User: A tyrosine on a strand stands out in this mostly helical site on the putative pre-16S rRNA nuclease from Desulforudis audaxviator. How does my 90-residue minibinder meet it?

Target: MRLMGLDIGDRRIGVALTDENGVAAYPLEVLERTSPEKDLRRITEIIDQYGVERVVAGLPKTLSGQIGPQGDKVLSFLDKLRVRSTVPVITWDERLTTAEVEKLLVSADLGRRRRRKVVDKLAATLILNSYLNSRKSGRNT

Starting binder: MDEKTKEFIKYVASEEFKKAIKEGKEKAEEAIEKAAEILSKVKGPKIEEKLLAIFLYFIAEYESEELSEEEKEELFAKAIFKVRLKLANQ

The two are predicted to dock like this:
């Protein structure tokens, strides 16, 4: 089962895929957002091209665990995606994942601009890998 | 952060790794194996997936445009396999 990870931001959408067995995620591309219609078209094109069977989208939450304005924007976008595609779309908590990656990059002395580029490209991959790791037994064959 | 984690990130971010990945499939595979050897020495719970994500990022950034899409997917698959194999023994 190939899965897609999404990191939906205001200006960019990060896209990640798994291998065809759903074992591990890798980054595919970062979409520069233009319009909801063009954004959704590109995502559905990737779903069709790679035979994606499930979408996992990061859902930003506040430290208290509530969905704030950014999370509301993500949910609105996902509702539009669900209209265009029958592939299941689920949300996944992303509160601390990118902070941990940035900490590792700071420890390795990468400059701020390079760290930002890395984090932006990896966010969807981290979301998808976090989802896969939570599924301890992997009984979805 | 331990010294092997720093060594791994510095290597995959280096010009040496970039040059090897860009040179072609055989050199890219050799560099991936070298990076996986460094990663196998990293100790610490639950950072392996983050290091895998960093690894794949730099492979994707540096990969040769002369590779077909299938060859690029095979390169990613090899990297995932090598990392998973080495980390499974922790």
């Amino acid at each position: 089962m190939r899965l897609m990870g999404l990191d939906i931001g205001d200006r960019r959408i990060g896209v990640a895929l798994t291998d065809e067995n759903g074992v591990a995620a890798y980054p595919l591309e970062v979409l520069e957002r233009t319009s909801p219609e063009k954004d959704l078209r590109r995502i559905t094109e990737i779903i069709d091209q790679y035979g994606v069977e499930r979408v996992v989208a990061g859902l930003p939450k506040t430290l208290s665990g509530q969905i704030g304005p950014q999370g509301d924007k993500v949910l609105s976008f996902l509702d539009k995606l669900r209209v265009r595609s029958t592939v299941p779309v689920i949300t996944w908590d992303e509160r601390l994942t990118t902070a941990e990656v940035e900490k590792l990059l700071v420890s390795a002395d990468l400059g701020r601009r390079r760290r930002r580029k890395v984090v932006d490209k990896l966010a969807a991959t981290l979301i998808l890998n976090s989802y896969l790791n939570s599924r301890k037994s992997g009984r979805n064959t | 952060m331990d010294e092997k984690t720093k060594e791994f990130i510095k290597y995959v971010a280096s010009e040496e790794f970039k040059k090897a990945i860009k040179e072609g499939k055989e050199k890219a595979e050799e560099a991936i194996e070298k990076a996986a050897e460094i990663l196998s020495k990293v100790k610490g719970p639950k950072i392996e997936e983050k290091l895998l994500a960093i690894f794949l990022y730099f492979i994707a950034e540096y990969e040769s445009e002369e590779l077909s899409e299938e060859e690029k997917e095979e390169l990613f698959a090899k990297a995932i396999f090598k990392v998973r194999l080495k980390l499974a023994n922790q």

Advisor: That tyrosine, target Y26, lies against binder L56 and F76. The binder's fourth helix supplies much of the interface, setting I54 against target V101, L104 and L105, and Y57 against target V118, K121 and L122. All structures and binding effects here come from computation rather than experiment.

User: Compare each mutant with the incumbent, the best design so far. What do A13N, A53W and Y57F do together?

Advisor: This mutant ranks worse. In the incumbent, A13 hydrogen-bonds through its backbone to target R114, while A53 and Y57 both touch target L122. The mutant cannot be placed reliably, so its contacts are unknown and no single change can be blamed.

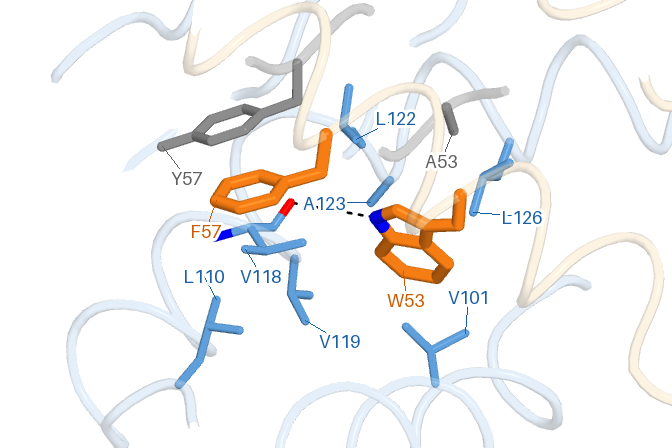
Y57F and A53W near target V118, L122 and L126, with old side chains gray, new ones orange and target residues blue. Throughout, dashed lines are the polar contacts of just the one model drawn; the description keeps to bonds found in a majority of the models.

User: What about K50R, I54F and F58W?

Advisor: They are predicted to impair binding. Binder K50 starts with a salt bridge to target E100, I54 sits on the aliphatic patch, and F58 leans on target R114. All three side chains grow, so crowding is plausible, but there is no dependable model of the complex to show it.

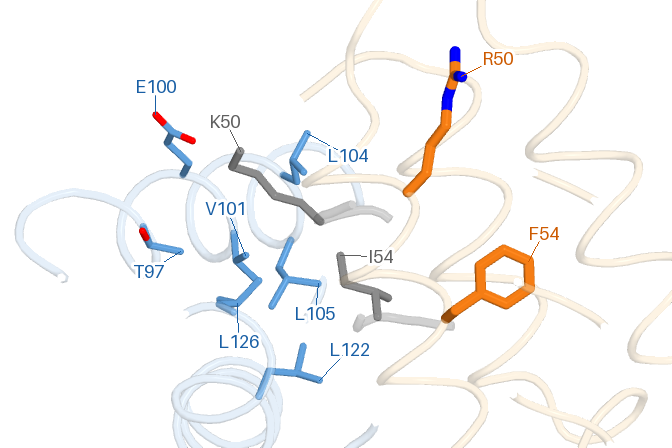
K50R and I54F, laid onto the incumbent's pose, beside target E100, V101, L104 and L105.

User: And T5V alone?

Advisor: It is predicted to be harmless, with no clear gain, so the incumbent stays. Threonine and valine alike only graze target L104 from the first helix. Elsewhere, binder I47 gains contact with target L104 and binder E49 hydrogen-bonds to target N133, without evident benefit.

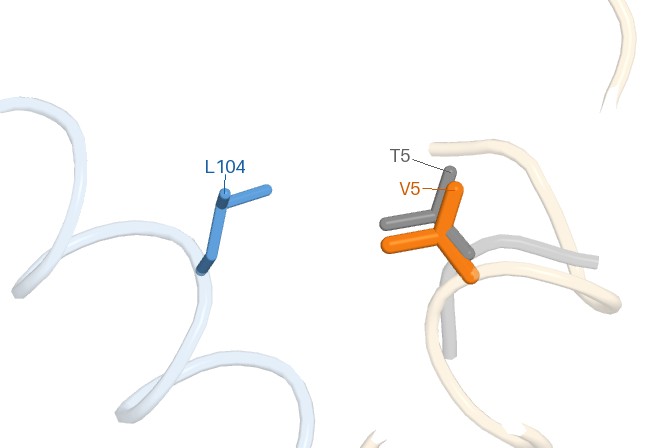
T5V beside target L104.

User: How do K50Y, A53Y and E61R fare?

Advisor: The modelled interaction gets much weaker, and the binder's position becomes uncertain. The changes remove the salt-bridge partners of target E100 and K117 and put a large ring where alanine meets target L122. Arginine might also repel target K117, though these effects cannot be separated.

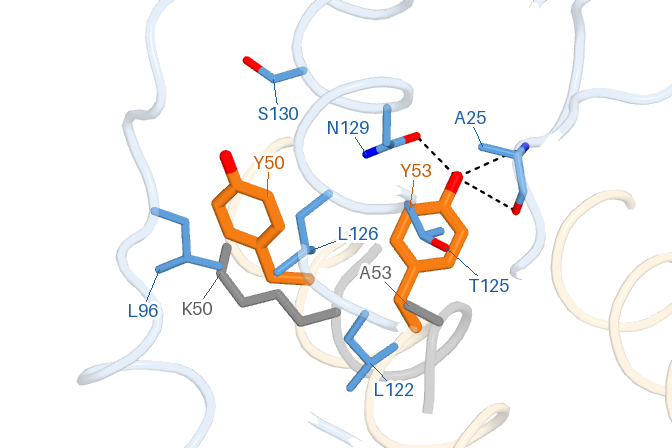
K50Y and A53Y with target L122, T125, L126 and N129.

User: What does K50A do?

Advisor: It ranks about the same and is not kept. Alanine loses the salt bridge to target E100 and only brushes target V101 and L104. That ion pair apparently adds little, as is common when water competes for the charges.

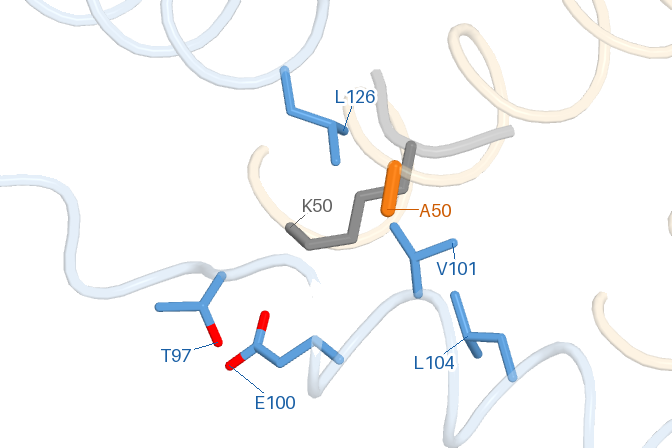
K50A near target E100, V101 and L104.

User: And I54F by itself?

Advisor: That is expected to reduce affinity sharply. Isoleucine fits against target V101, L104 and L105, whereas phenylalanine yields no trustworthy bound arrangement. Both are hydrophobic, so shape probably matters here.

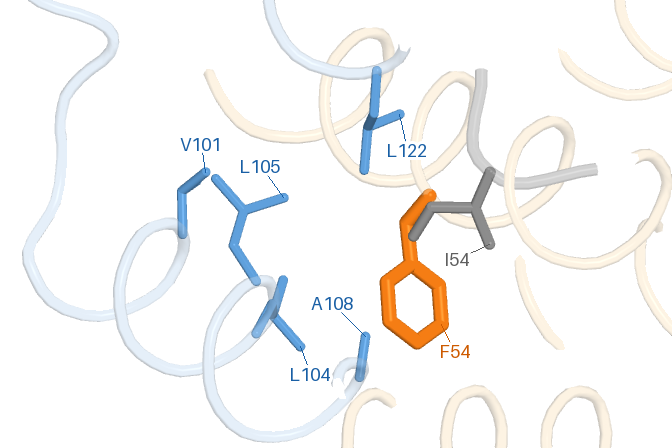
I54F with target V101, L104 and L105.

User: What about I54W?

Advisor: It ranks worse, and the binder again has no settled placement. A broad, flat ring seems a poor substitute for branched isoleucine on this patch. Size alone is not the explanation, since tryptophan costs less than phenylalanine.

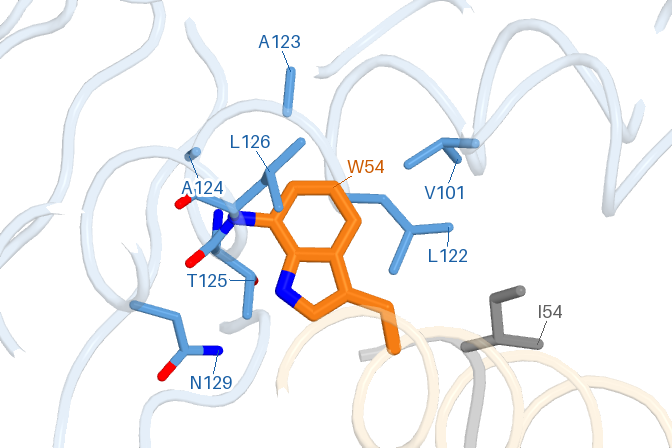
I54W with target V101, L122, T125 and L126.

User: How does Y57D compare?

Advisor: It is predicted to be very harmful. The binder's tyrosine covers target V118, K121 and L122. The aspartate mutant's contacts are uncertain, but a short, charged side chain presumably cannot replace that packing, even with a lysine nearby.

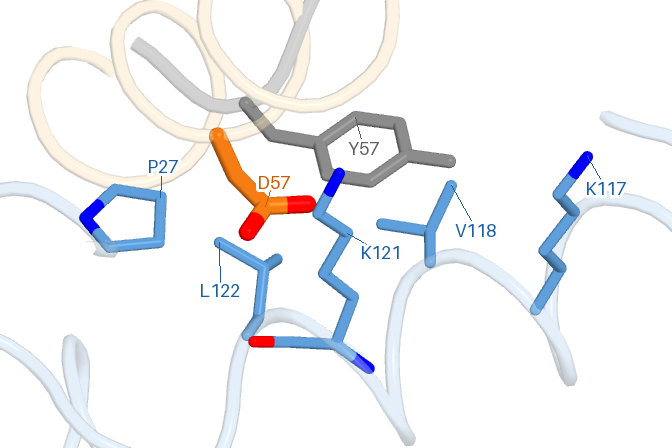
Y57D near target K117, V118, K121 and L122.

User: What happens with I9K, A13S and E49F?

Advisor: The mutant ranks far worse. Originally, I9 rests on target L104 and A108, the A13 backbone bonds to target R114, and E49 skims target N129 and N133. Putting a charge on nonpolar surface and a ring beside amides may be a mismatch, but no reliable complex supports a firmer explanation.

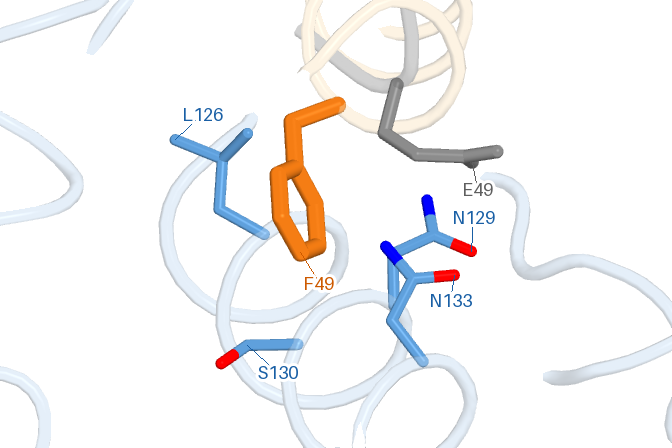
E49F, laid onto the incumbent's pose, near target N129 and N133.

User: And I9L?

Advisor: The modelled interaction gets weaker. Isoleucine's packing on target L104 and A108 gives way to an uncertain placement. Leucine has the same size but branches farther from the backbone, which suggests a shape preference at this first-helix position.

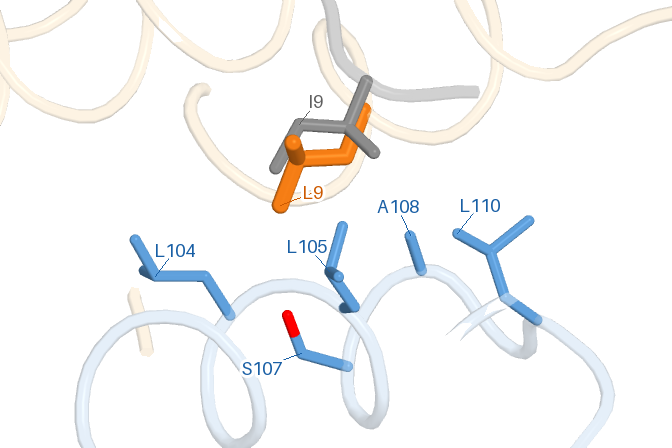
I9L near target L104, L105 and A108.

User: What about T5V, A53F and E69P?

Advisor: Together they are predicted to improve binding, and this mutant becomes the incumbent. Where A53 reaches only target L122, F53 extends across target L122, T125, L126 and N129. In the fifth helix, P69 meets target Q49 and Y50, where glutamate has no lasting contact. Binder E49 gains a hydrogen bond to target N129, and V5 still only grazes target L104.

Since T5V alone is neutral, the added packing at 53 or 69 is the likelier cause, but neither change is isolated. The mutants carrying tryptophan or tyrosine at 53 also warn against assuming that any ring will do.

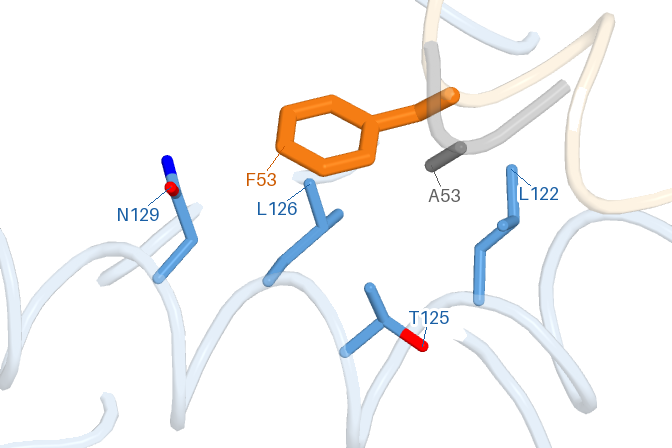
A53F with target L122, T125, L126 and N129.

User: What does E48Q do on that background?

Advisor: It ranks better and is carried forward. Neither side chain at this fourth-helix position holds a contact with the target, although binder I9 now also reaches target L105. Removing the charge may act indirectly, but the contacts do not show how.

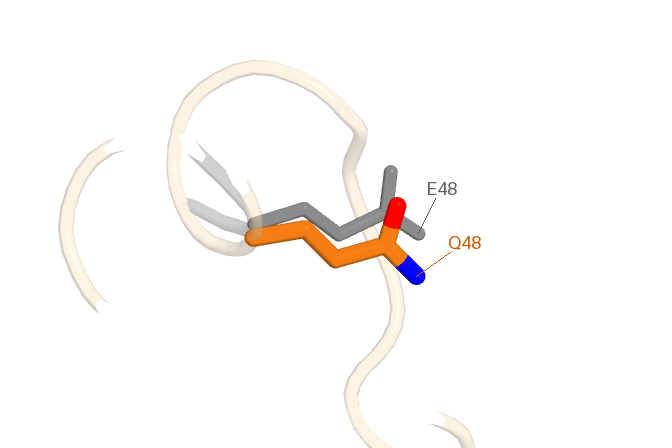
E48Q, with no target residue close enough to draw.

User: How about K10T, K50R and A60I?

Advisor: They are expected to reduce affinity. Binder R50 forms a salt bridge with target E100, which the incumbent's lysine merely rests against, and keeps the contacts with target V101 and L104. I60 packs against target P27, which alanine hardly reaches. T10 still brushes target A108 but loses lysine's faint contact with target D109. These apparent net gains leave the decline unexplained.

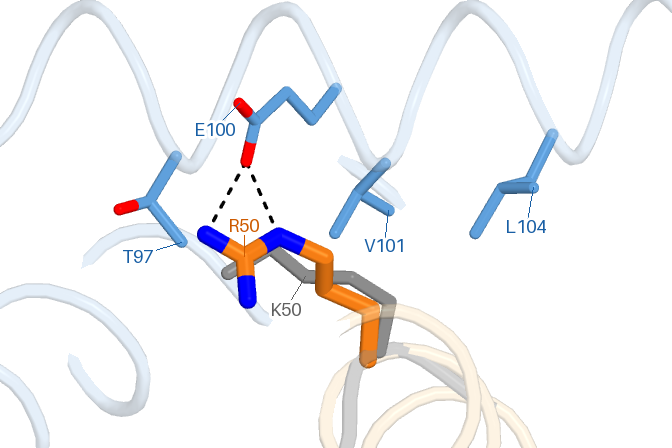
K50R beside target E100, V101 and L104.

User: And F53V, I54M and P69M?

Advisor: That combination is predicted to impair binding severely. V53 keeps target T125, L126 and N129 but loses L122. M54 touches the same residues as isoleucine, while M69 trades target Q49 for Y26 and L28, retaining Y50. Binder Y57 also loses contact with target K117. A looser fit along the fourth helix is plausible, though any of the changes could contribute.

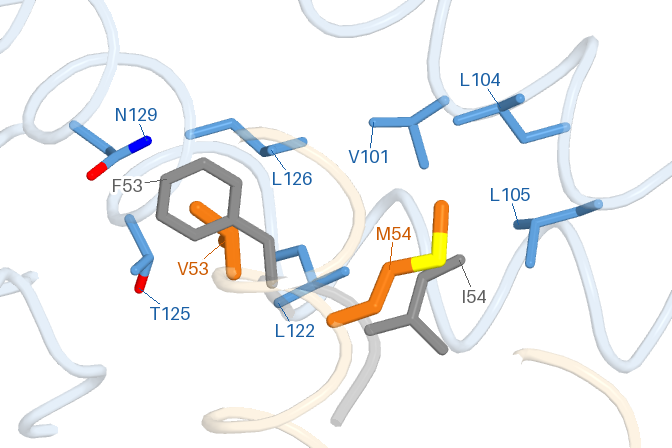
F53V and I54M with target V101, L104, L105, L122 and L126.

User: What does I54L do?

Advisor: It ranks far worse. Leucine keeps target V101 and L105 but swaps L104 for L122. Binder F53 loses target L122 and binder I9 loses target L105, although binder I47 picks up target L104. Moving one branch seems to disturb the neighbors' packing, consistent with the shape preference that the aromatic replacements suggest.

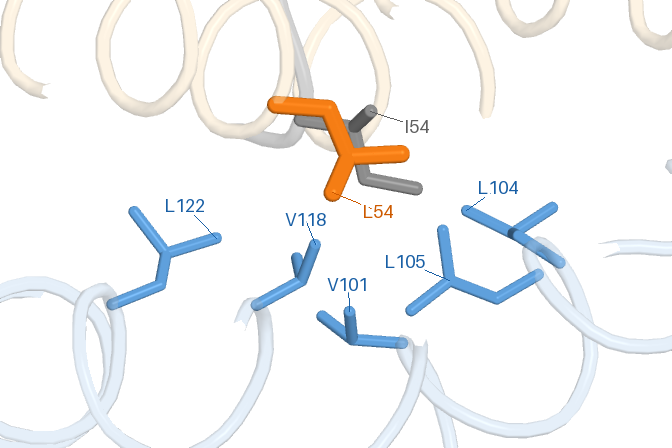
I54L among target V101, L104, L105 and L122.

User: How does E63Q fare?

Advisor: The modelled interaction gets stronger, so this change joins the incumbent. Position 63 lies in a binder loop, and neither residue there touches the target consistently. Reduced negative charge might help, but the contacts offer no explanation.

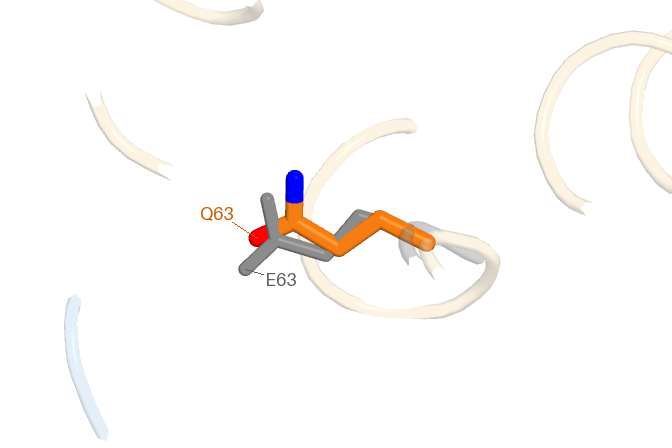
E63Q, with no target residue within drawing distance.

User: And E73R?

Advisor: Affinity is expected to fall steeply. From the fifth helix, E73 forms a salt bridge with target R2 and lies against target Y26. Arginine keeps the tyrosine contact but brings a positive charge close to target R2, probably turning attraction into repulsion.

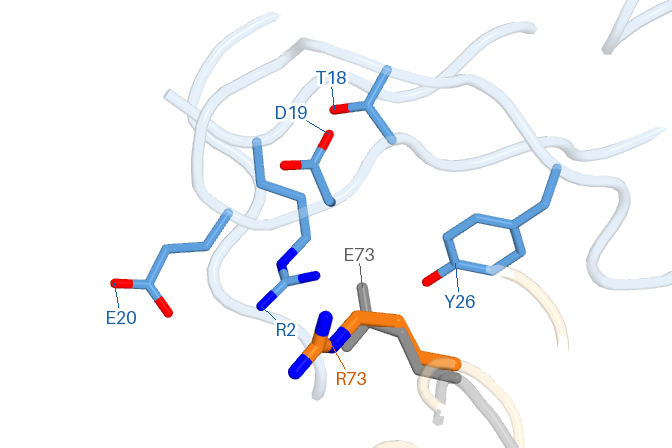
E73R near target R2 and Y26.

User: What about A13E, E49K and F53M?

Advisor: They are predicted to be strongly harmful. E13 replaces the backbone hydrogen bond to target R114 with a salt bridge and touches target L110. Binder K6 gains target A108 and a salt bridge to target D109, and binder I80 gains target A24. However, K49 loses the hydrogen bond to target N129, and M53 keeps target L122 and L126 but gives up T125 and N129. Those losses may outweigh the gains.

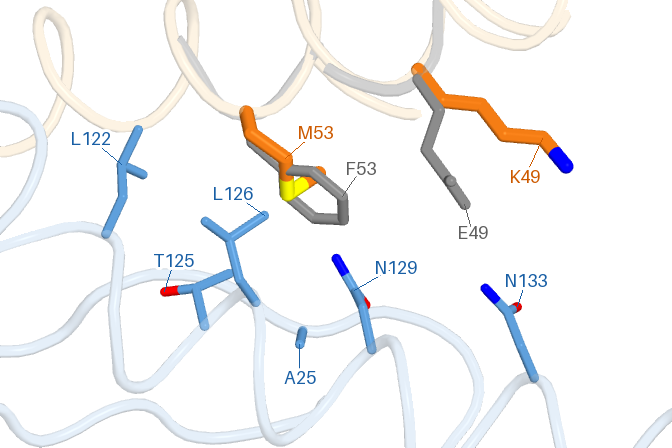
F53M and E49K with target L122, T125, L126 and N129.

User: What does E49D do?

Advisor: This mutant ranks far worse. Aspartate keeps the charge but loses the hydrogen bond to target N129, and binder L56 loses contact with target P27. Aspartate is one methylene shorter than glutamate, so it probably cannot reach the amide.

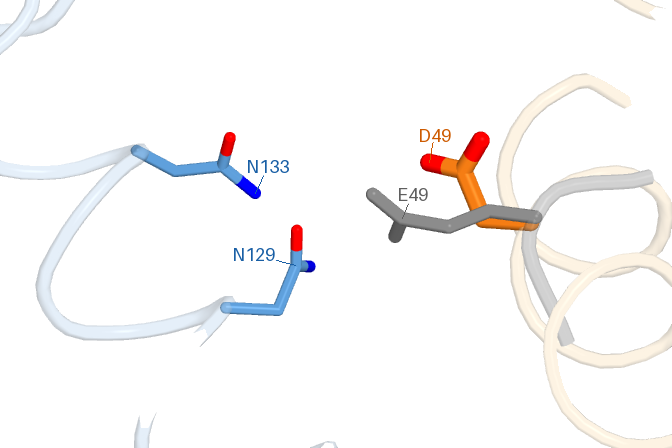
E49D near target N129 and N133.

User: Which design is best overall?

Advisor: The one carrying T5V, E48Q, A53F, E63Q and E69P. It ranks far better than the start, and its interface is predicted with confidence.

Final binder: MDEKVKEFIKYVASEEFKKAIKEGKEKAEEAIEKAAEILSKVKGPKIQEKLLFIFLYFIAEYQSEELSPEEKEELFAKAIFKVRLKLANQ

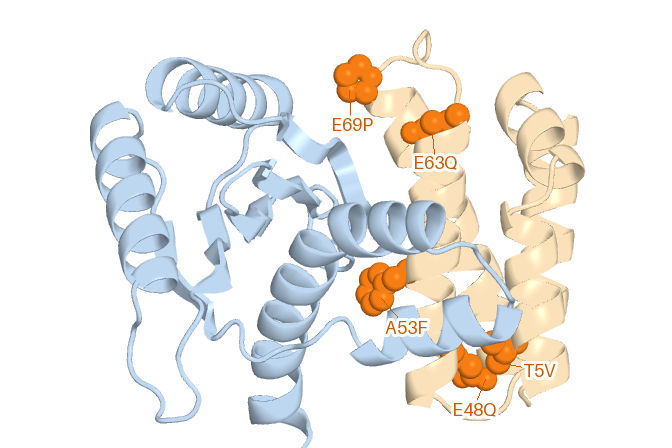
The whole final complex, with the target pale blue, the binder pale orange and side chains that differ from the start as orange spheres.

User: So what does this target want from a binder?

Advisor: The predictions favor closely fitted hydrophobic packing on the target's helices. Isoleucine suits binder position 54, against target V101, L104 and L105, and position 9, against target L104, L105 and A108. Binder Y57 covers target K117, V118, K121 and L122. Binder F53 spans target L122, T125, L126 and N129, and P69 meets target Y50, though the evidence for those two comes from combined changes. Binder L56, E73 and F76 gather around target Y26.

Among polar contacts, the predictions favor glutamate at binder 49 to reach target N129 and at binder 73 to pair with target R2. The binder's A13 backbone and Y62 hydrogen-bond to target R114, while the salt bridge from binder 50 appears dispensable. Away from the interface, glutamine is preferred to glutamate at binder 48 and 63, for unclear reasons.

In the binder, they disfavor rings at 54, leucine at 9 or 54, aspartate at 49 or 57, and arginine at 73. Even a change that preserves size or charge can spoil the modelled fit.